# Mutating a nanobody against the XRCC1 BRCT domain

The surface this nanobody covers is a patch of strands, loops and helices, with aromatic side chains in the middle and several charged ones around the rim. It belongs to a BRCT domain of the rat DNA repair protein XRCC1. All structures and binding effects here are computed, and none has been measured.

Target: ELPDFFQGKHFFLYGEFPGDERRKLIRYVTAFNGELEDYMSDRVQFVITAQEWDPNFEEALMENPSLAFVRPRWIYSCNEKQKLLPHQLYGV

Starting nanobody, 126 residues: QVQLVESGGGLVQAGGSLRLSCAASGNISNVYDAGWYRQTPGSQRELVATISDIRNSGAGNTNYVDSVKGRFTISGDNAKNTVYLQMSSLKPEDTAVYYCNLEDLFSPRGKPREYWGQGTQVTVSS

Predicted structure:
Amino acid sequence: ELPDFFQGKHFFLYGEFPGDERRKLIRYVTAFNGELEDYMSDRVQFVITAQEWDPNFEEALMENPSLAFVRPRWIYSCNEKQKLLPHQLYGV
Amino acid sequence: QVQLVESGGGLVQAGGSLRLSCAASGNISNVYDAGWYRQTPGSQRELVATISDIRNSGAGNTNYVDSVKGRFTISGDNAKNTVYLQMSSLKPEDTAVYYCNLEDLFSPRGKPREYWGQGTQVTVSS
Repeated sequence: ELPDFFQGKHFFLYGEFPGDERRKLIRYVTAFNGELEDYMSDRVQFVITAQEWDPNFEEALMENPSLAFVRPRWIYSCNEKQKLLPHQLYGV
Repeated sequence: QVQLVESGGGLVQAGGSLRLSCAASGNISNVYDAGWYRQTPGSQRELVATISDIRNSGAGNTNYVDSVKGRFTISGDNAKNTVYLQMSSLKPEDTAVYYCNLEDLFSPRGKPREYWGQGTQVTVSS
């Protein structure tokens, strides 16, 4: 039985991801009971991106200051450790 | 302040091919869906093709109106923020103004933002 440490957390995958990483991110988020959003809805808490800071992020933060922009490494590390790690250490 | 510029239209004989391009400029995000529509005078704008998930540089989920299946292919190039419509085996019935549509899924107002191009004329002679 897998841990559910992403339960109640809503994710949006932004931009391109190298190789098969997008598929892996979807698998890990889903496996630990997180929810993926199809667009930038009001429910999104974590924007996961492999790209550099984008001017669109500043506008999104003005509308929702609680958004976290986080590197994929956070998701991979949570999977490796099988527990929720602080996302603040993986910020974009 | 996103602007879409279509190009690649023109006059072509029946059976020929054209490739339409739609280049997005301005502050569009890296997550959008795209489509091509066409319109003749006095008629409603008709969906031709859509592509979702073009963010991955490969073929996304595509959908086509029945009249163009097997003849038209929609694709994208995220590095250039450009969407293409490859048109083959063109028929006089394909004559129309073709419009590009992009829907930015990373809208700061919690809903997708839609953009349209100015249109490019495609004329297929018999």

Numbering runs sequentially along each chain, with no antibody scheme, and both chains happen to have an Asn56. At the start, the binder's CDR1 loop lies against target Tyr14, CDR2 sits by target Arg22, and CDR3 stretches from target Tyr39 to the helix carrying Glu59. Each variant is made from the best design so far and compared with it.

Variant 1. Does binding survive E103L+G110Y intact? Prediction: yes, and it improves greatly. In CDR3, Gly110 only grazes the target's Tyr39 to Asp42 loop, whereas tyrosine packs against target Ser41, Asp42 and Glu63. The backbone of binder Arg109 also gains a hydrogen bond to Glu63. Position 103 has no steady contact as either residue. The new ring is the visible change, but this pair cannot apportion the credit. Both mutations are carried forward.

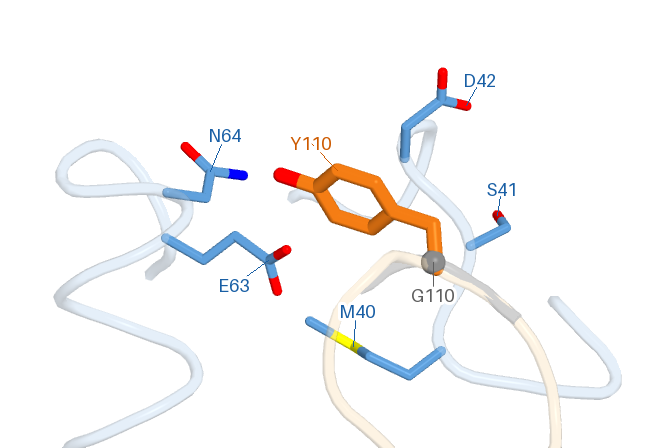
G110Y near target Ser41, Asp42 and Glu63, with the old side chain gray, the new one orange and target residues blue. These views use one predicted model apiece and draw its polar contacts as dashes; only those that persist from model to model count as bonds in the text.

Variant 2. Does S29T tend to improve or spoil binding? Prediction: it spoils it badly. Ser29 in CDR1 packs against target Tyr14. Threonine keeps that contact and also reaches target Asn56, but binder Arg109 loses its hydrogen bond to Glu63. Perhaps the extra methyl group shifts how the nanobody sits.

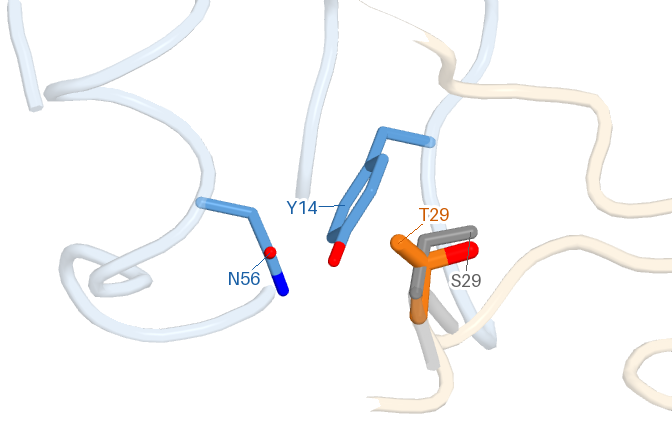
S29T beside target Tyr14 and Asn56.

Variant 3. Would the Y110V variant outcompete the best design so far? Prediction: no, it would plausibly lose by a wide margin. With valine, the model cannot place the binder reliably. This short, branched side chain probably cannot span target Ser41, Asp42 and Glu63 as tyrosine does.

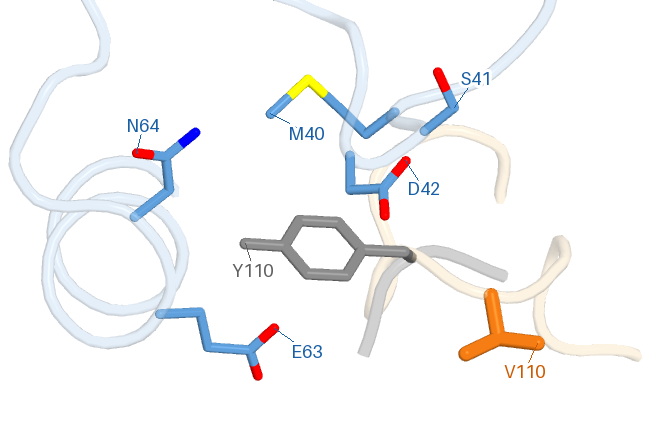
Y110V with target Ser41, Asp42 and Glu63.

Variant 4. Is F106L an improvement on the best design so far? Prediction: no, a big step backward. Phe106 in CDR3 nestles among target Phe12, Tyr14, Met40, Val47, Asn56, Phe57 and Ala60, and leucine yields no trustworthy complex. Greasiness alone seems insufficient in this pocket, whose aromatic walls probably suit a broad, flat ring.

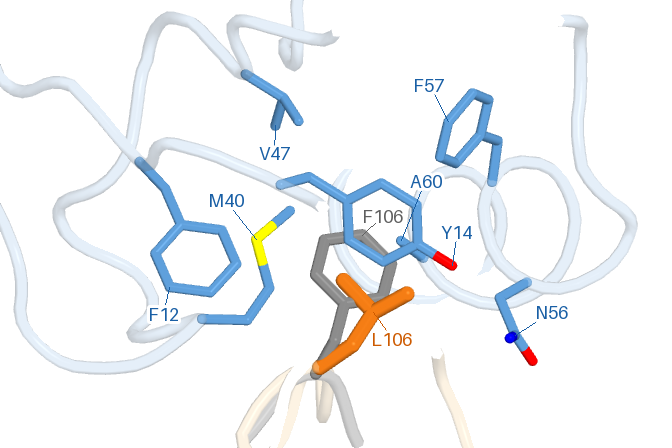
F106L among target Phe12, Tyr14, Met40, Val47 and Phe57.

Variant 5. Does K111N improve binding? Prediction: no, it makes binding much worse. Lys111 in CDR3 brushes target Tyr39 and Met40, and asparagine brushes only Tyr39. Elsewhere, the binder's framework Asn78 stops packing on target Glu16, and Arg109 loses its bond to Glu63. Such faint local contacts hardly explain the drop, though a positive charge may be useful near this acidic surface.

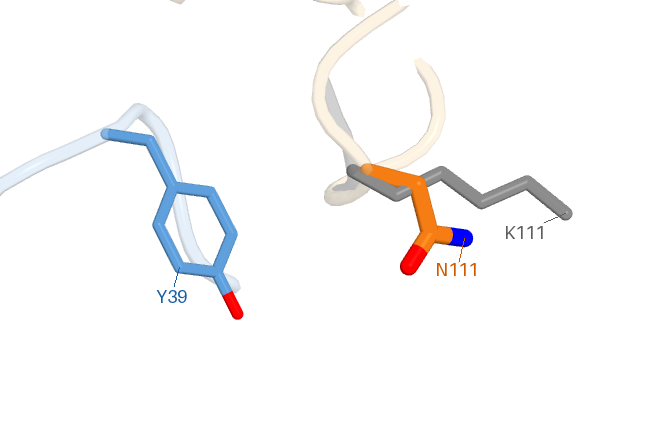
K111N next to target Tyr39.

Variant 6. What happens when the binder carries P108H? Prediction: binding probably deteriorates. Pro108 in CDR3 rests on Glu59 in the target's helix, while histidine only skims Glu59 and Glu63. Binder Arg55 picks up packing on target Gly15, without rescuing the variant. Proline may supply both a snug contact and a stiffer loop.

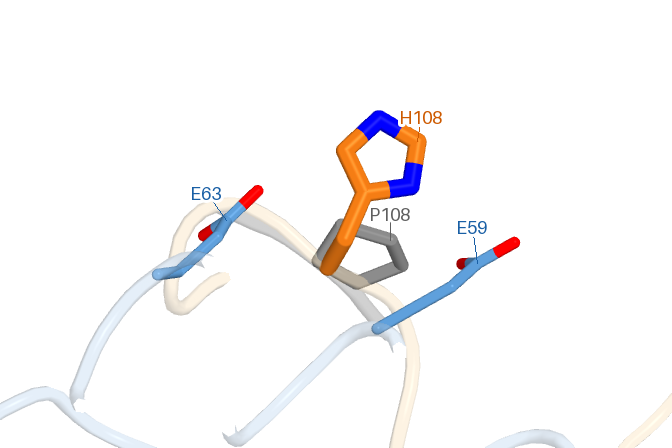
P108H by target Glu59 and Glu63.

Variant 7. Does binding come through N56D intact? Prediction: no, it weakens. The binder's Asn56, in CDR2, hydrogen-bonds to the backbone of target Leu13 and Gly15, and both packs and forms a backbone hydrogen bond with Arg22. Aspartate keeps the packing and gains a salt bridge to Arg22, but those hydrogen bonds go, as does one from binder Asn30 to target Gln51. An amide can donate hydrogen bonds and a carboxylate cannot, which seems to matter more here than pairing charges.

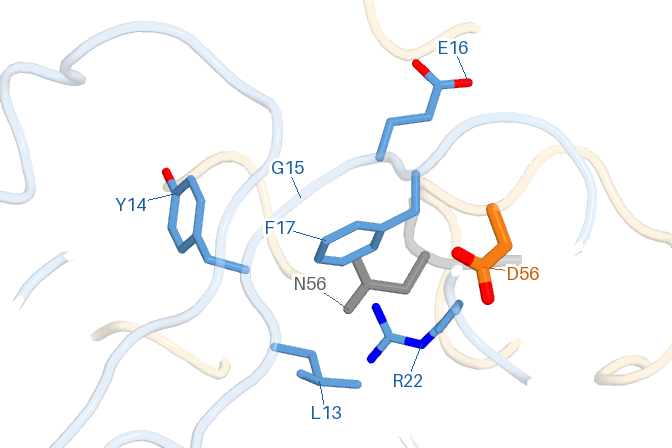
N56D with target Leu13, Gly15 and Arg22.

Variant 8. Does R55Y tend to help or harm binding? Prediction: it seems to do neither. Arg55 in CDR2 makes only glancing contact with target Gly15 and Glu16, while tyrosine packs on Gly15 and Arg22. The added contact brings no evident benefit, so arginine stays.

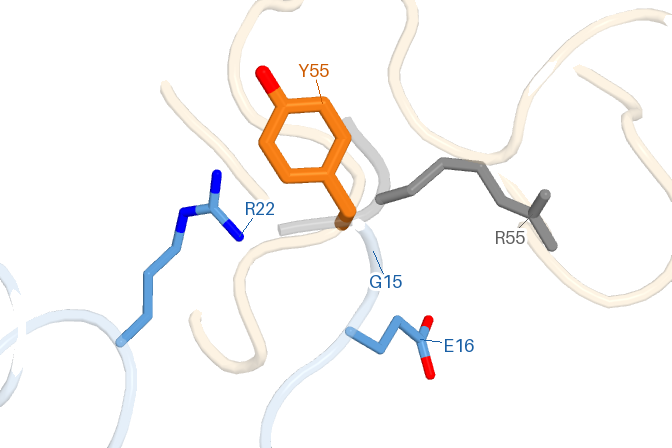
R55Y near target Gly15, Glu16 and Arg22.

Variant 9. Would P108D beat the best design so far for the target? Prediction: no, it would plausibly lose heavily. Proline's contact with target Glu59 gives way to an uncertain binding arrangement. Like histidine, aspartate gives up the rigid ring, and it also brings negative charge toward target Glu59 and Glu63, which may explain its larger penalty.

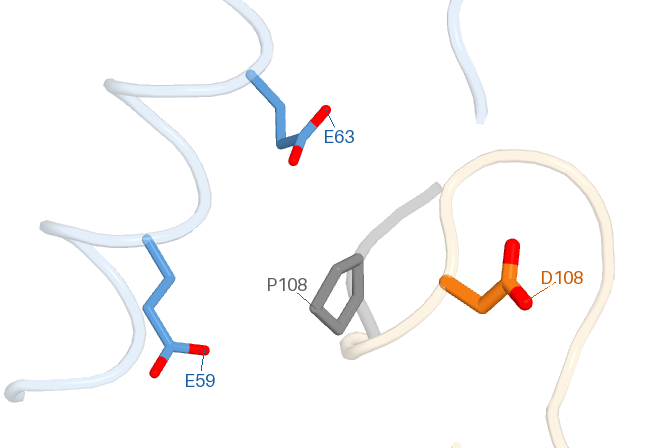
P108D beside target Glu59 and Glu63.

Variant 10. Is R109Q a step up from the best design so far? Prediction: no, the two are roughly equal. Arg109 in CDR3 bonds to target Glu63 through its backbone. Glutamine has no steady contact, while binder Arg55 gains packing on target Gly15. Arginine is kept, but that bond looks dispensable, so its loss alone is unlikely to explain S29T or K111N.

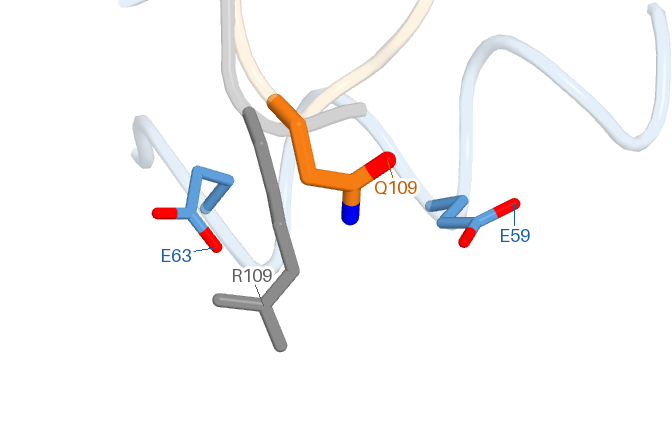
R109Q near target Glu59 and Glu63.

Variant 11. Does N30T+P112I improve binding? Prediction: no, binding gets much worse. Asn30 in CDR1 packs on target Tyr14, bonds to it through the backbone and also hydrogen-bonds to Gln51. Pro112 in CDR3 lies against target Tyr39. The double mutant has no dependable docked structure, and either change, or both, could be responsible.

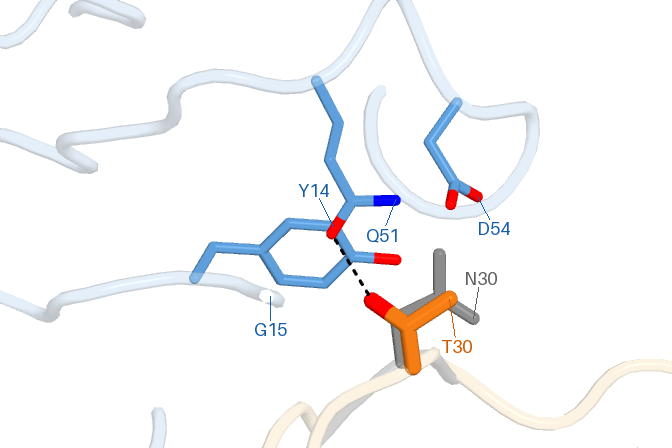
N30T with target Tyr14, Gly15 and Gln51.

Variant 12. What becomes of binding with R55S+Y110G? Prediction: it probably deteriorates sharply. The model no longer settles on a complex. Binder Arg55 had little contact to lose, whereas Tyr110 was packed against target Ser41, Asp42 and Glu63. That makes the missing ring the likelier cause, though this pair alone cannot show it.

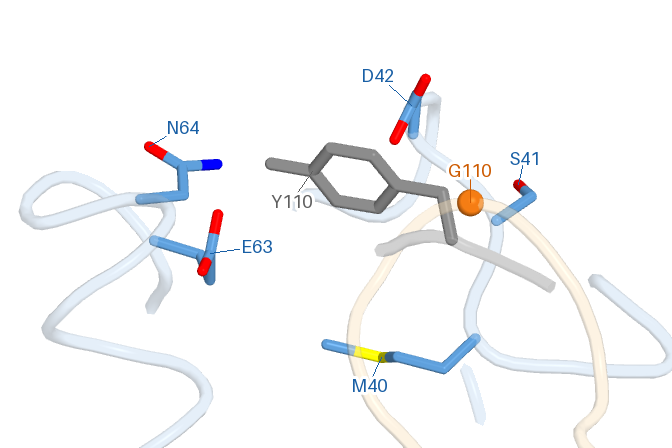
Y110G, made together with R55S, near target Ser41, Asp42 and Glu63.

Variant 13. Does binding survive Y110G on its own? Prediction: no, it weakens drastically. Again no reliable complex emerges, so removing the ring suffices without R55S. Binder Leu103 is still present and cannot compensate, which supports Tyr110 as a major source of the gain in variant 1.

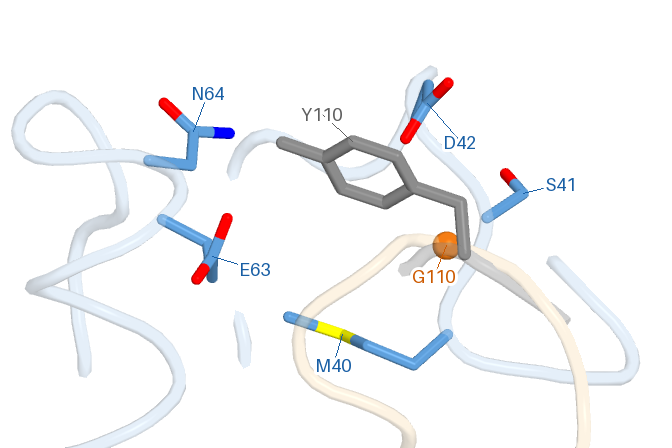
Y110G with target Met40, Ser41, Asp42 and Glu63.

Variant 14. Is N27H likely to improve or spoil binding? Prediction: it tends to spoil it. In the best design so far, Asn27 in CDR1 is only just in touch with target Asn56, and histidine is no different. The contacts do not explain this loss.

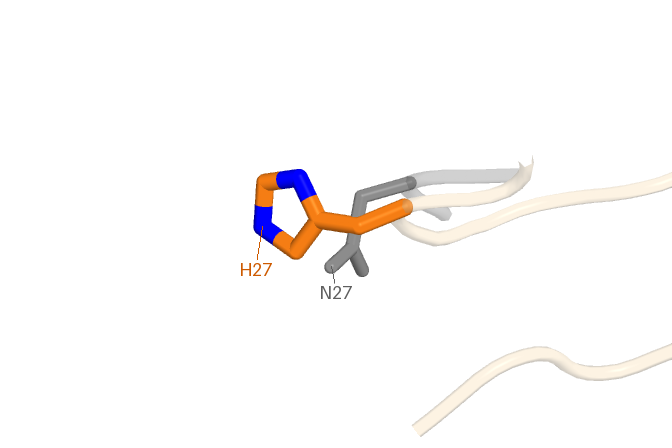
N27H, with no target residue close enough to draw.

Variant 15. Would the R55A variant outcompete the best design so far? Prediction: yes, plausibly it would. Alanine packs on target Gly15, which arginine merely brushed. Binder Asn56 gains a hydrogen bond to the backbone of target Phe17, although binder Asn78 lets go of Glu16. Removing a positive charge near target Arg22 may help, but tyrosine did that too without a gain, so small size probably lets CDR2 settle closer. R55A is carried forward.

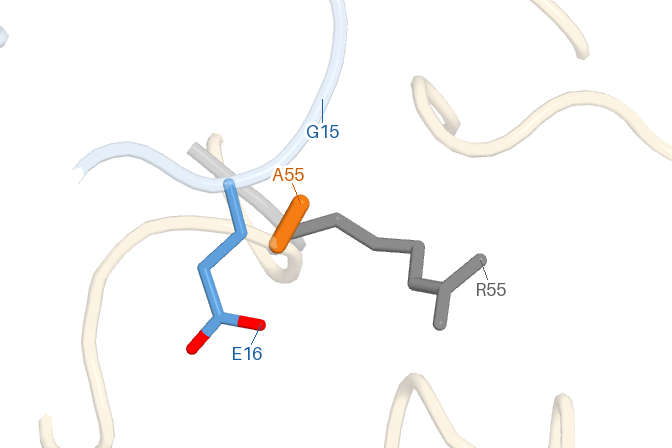
R55A against target Gly15 and Glu16.

Variant 16. Is Y32L an advance on the best design so far? Prediction: yes, an improvement. Neither residue at this CDR1 position touches the target steadily. Nearby, however, the backbone of binder Ile28 gains a hydrogen bond to target Asn56, and binder Asn30 now packs on Gly15. The effect is probably indirect, through the shape of the loop. Y32L is carried forward.

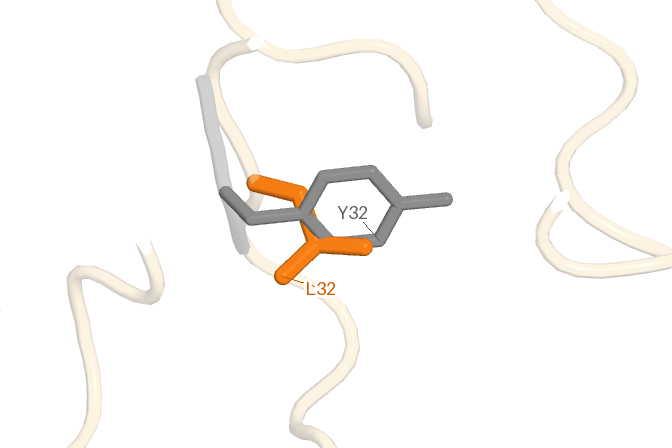
Y32L, with no target residue near enough to show.

Variant 17. Does S29A+Y110Q improve binding? Prediction: no, it makes binding far worse. Binder Ser29 packs on target Tyr14, while Tyr110 packs on Ser41 and Asp42 and now hydrogen-bonds to the backbone of Glu63. With both replaced, the binder's placement becomes uncertain. This fits the earlier losses at position 110, but neither mutation is isolated here.

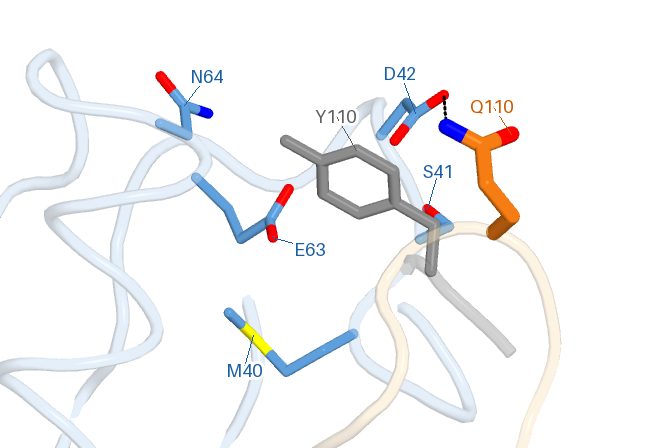
Y110Q, made together with S29A, near target Ser41, Asp42 and Glu63.

Variant 18. What happens when the binder carries N30Y+D53Q? Prediction: binding probably falls steeply. Tyr30 packs on target Tyr14 and Gln51 but lacks asparagine's hydrogen bonds to them. In CDR2, the salt bridge from Asp53 to target Arg22 becomes a hydrogen bond from glutamine. Binder Ile28 loses its bond to target Asn56, and the binder's own Asn56 loses its bond to Gly15 and its packing on Arg22. A new salt bridge from binder Arg109 to Glu63 does not make up for this. The polar network seems to fray, though the blame cannot be divided.

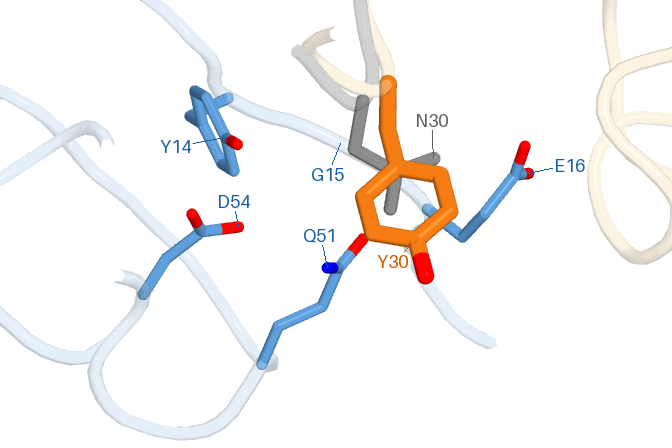
N30Y with target Tyr14, Gly15 and Gln51.

The best design overall is variant 16, carrying Y32L+R55A+E103L+G110Y. It is predicted to bind far better than the starting nanobody, and its interface is modelled with confidence.

Final sequence: QVQLVESGGGLVQAGGSLRLSCAASGNISNVLDAGWYRQTPGSQRELVATISDIANSGAGNTNYVDSVKGRFTISGDNAKNTVYLQMSSLKPEDTAVYYCNLLDLFSPRYKPREYWGQGTQVTVSS

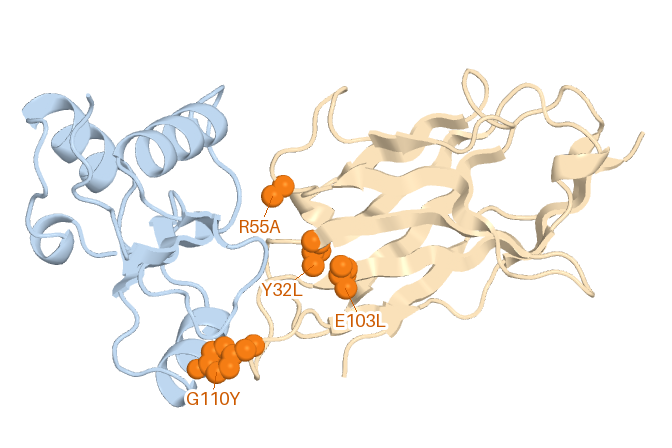
The final complex, with the target pale blue, the binder pale orange and the side chains that differ from the start as orange spheres.

So what does this target want? In CDR3, the predictions favor two aromatic anchors: Phe106 in the pocket around target Phe12, Tyr14 and Phe57, and Tyr110 reaching from target Ser41 and Asp42 to Glu63. They prefer proline at 108 and lysine at 111, while 109 tolerates glutamine. Binder Leu105 and Pro112 cover target Tyr39, though neither was varied alone.

In CDR1 and CDR2, the predictions favor compact side chains and preserved hydrogen bonds: serine at 29 against target Tyr14, asparagine at 27, alanine at 55, and an amide at 56 to meet the target's backbone. Leucine at 32 appears to help from outside the interface. Binder Asn30 and Asp53, which pair with target Gln51 and Arg22, look worth keeping, although they were only changed alongside other residues.

The predictions argue against shrinking either anchor, branching at 29, or putting aspartate at 56 or 108. An extra contact or salt bridge is no guarantee of better predicted binding, especially when it displaces existing hydrogen bonds.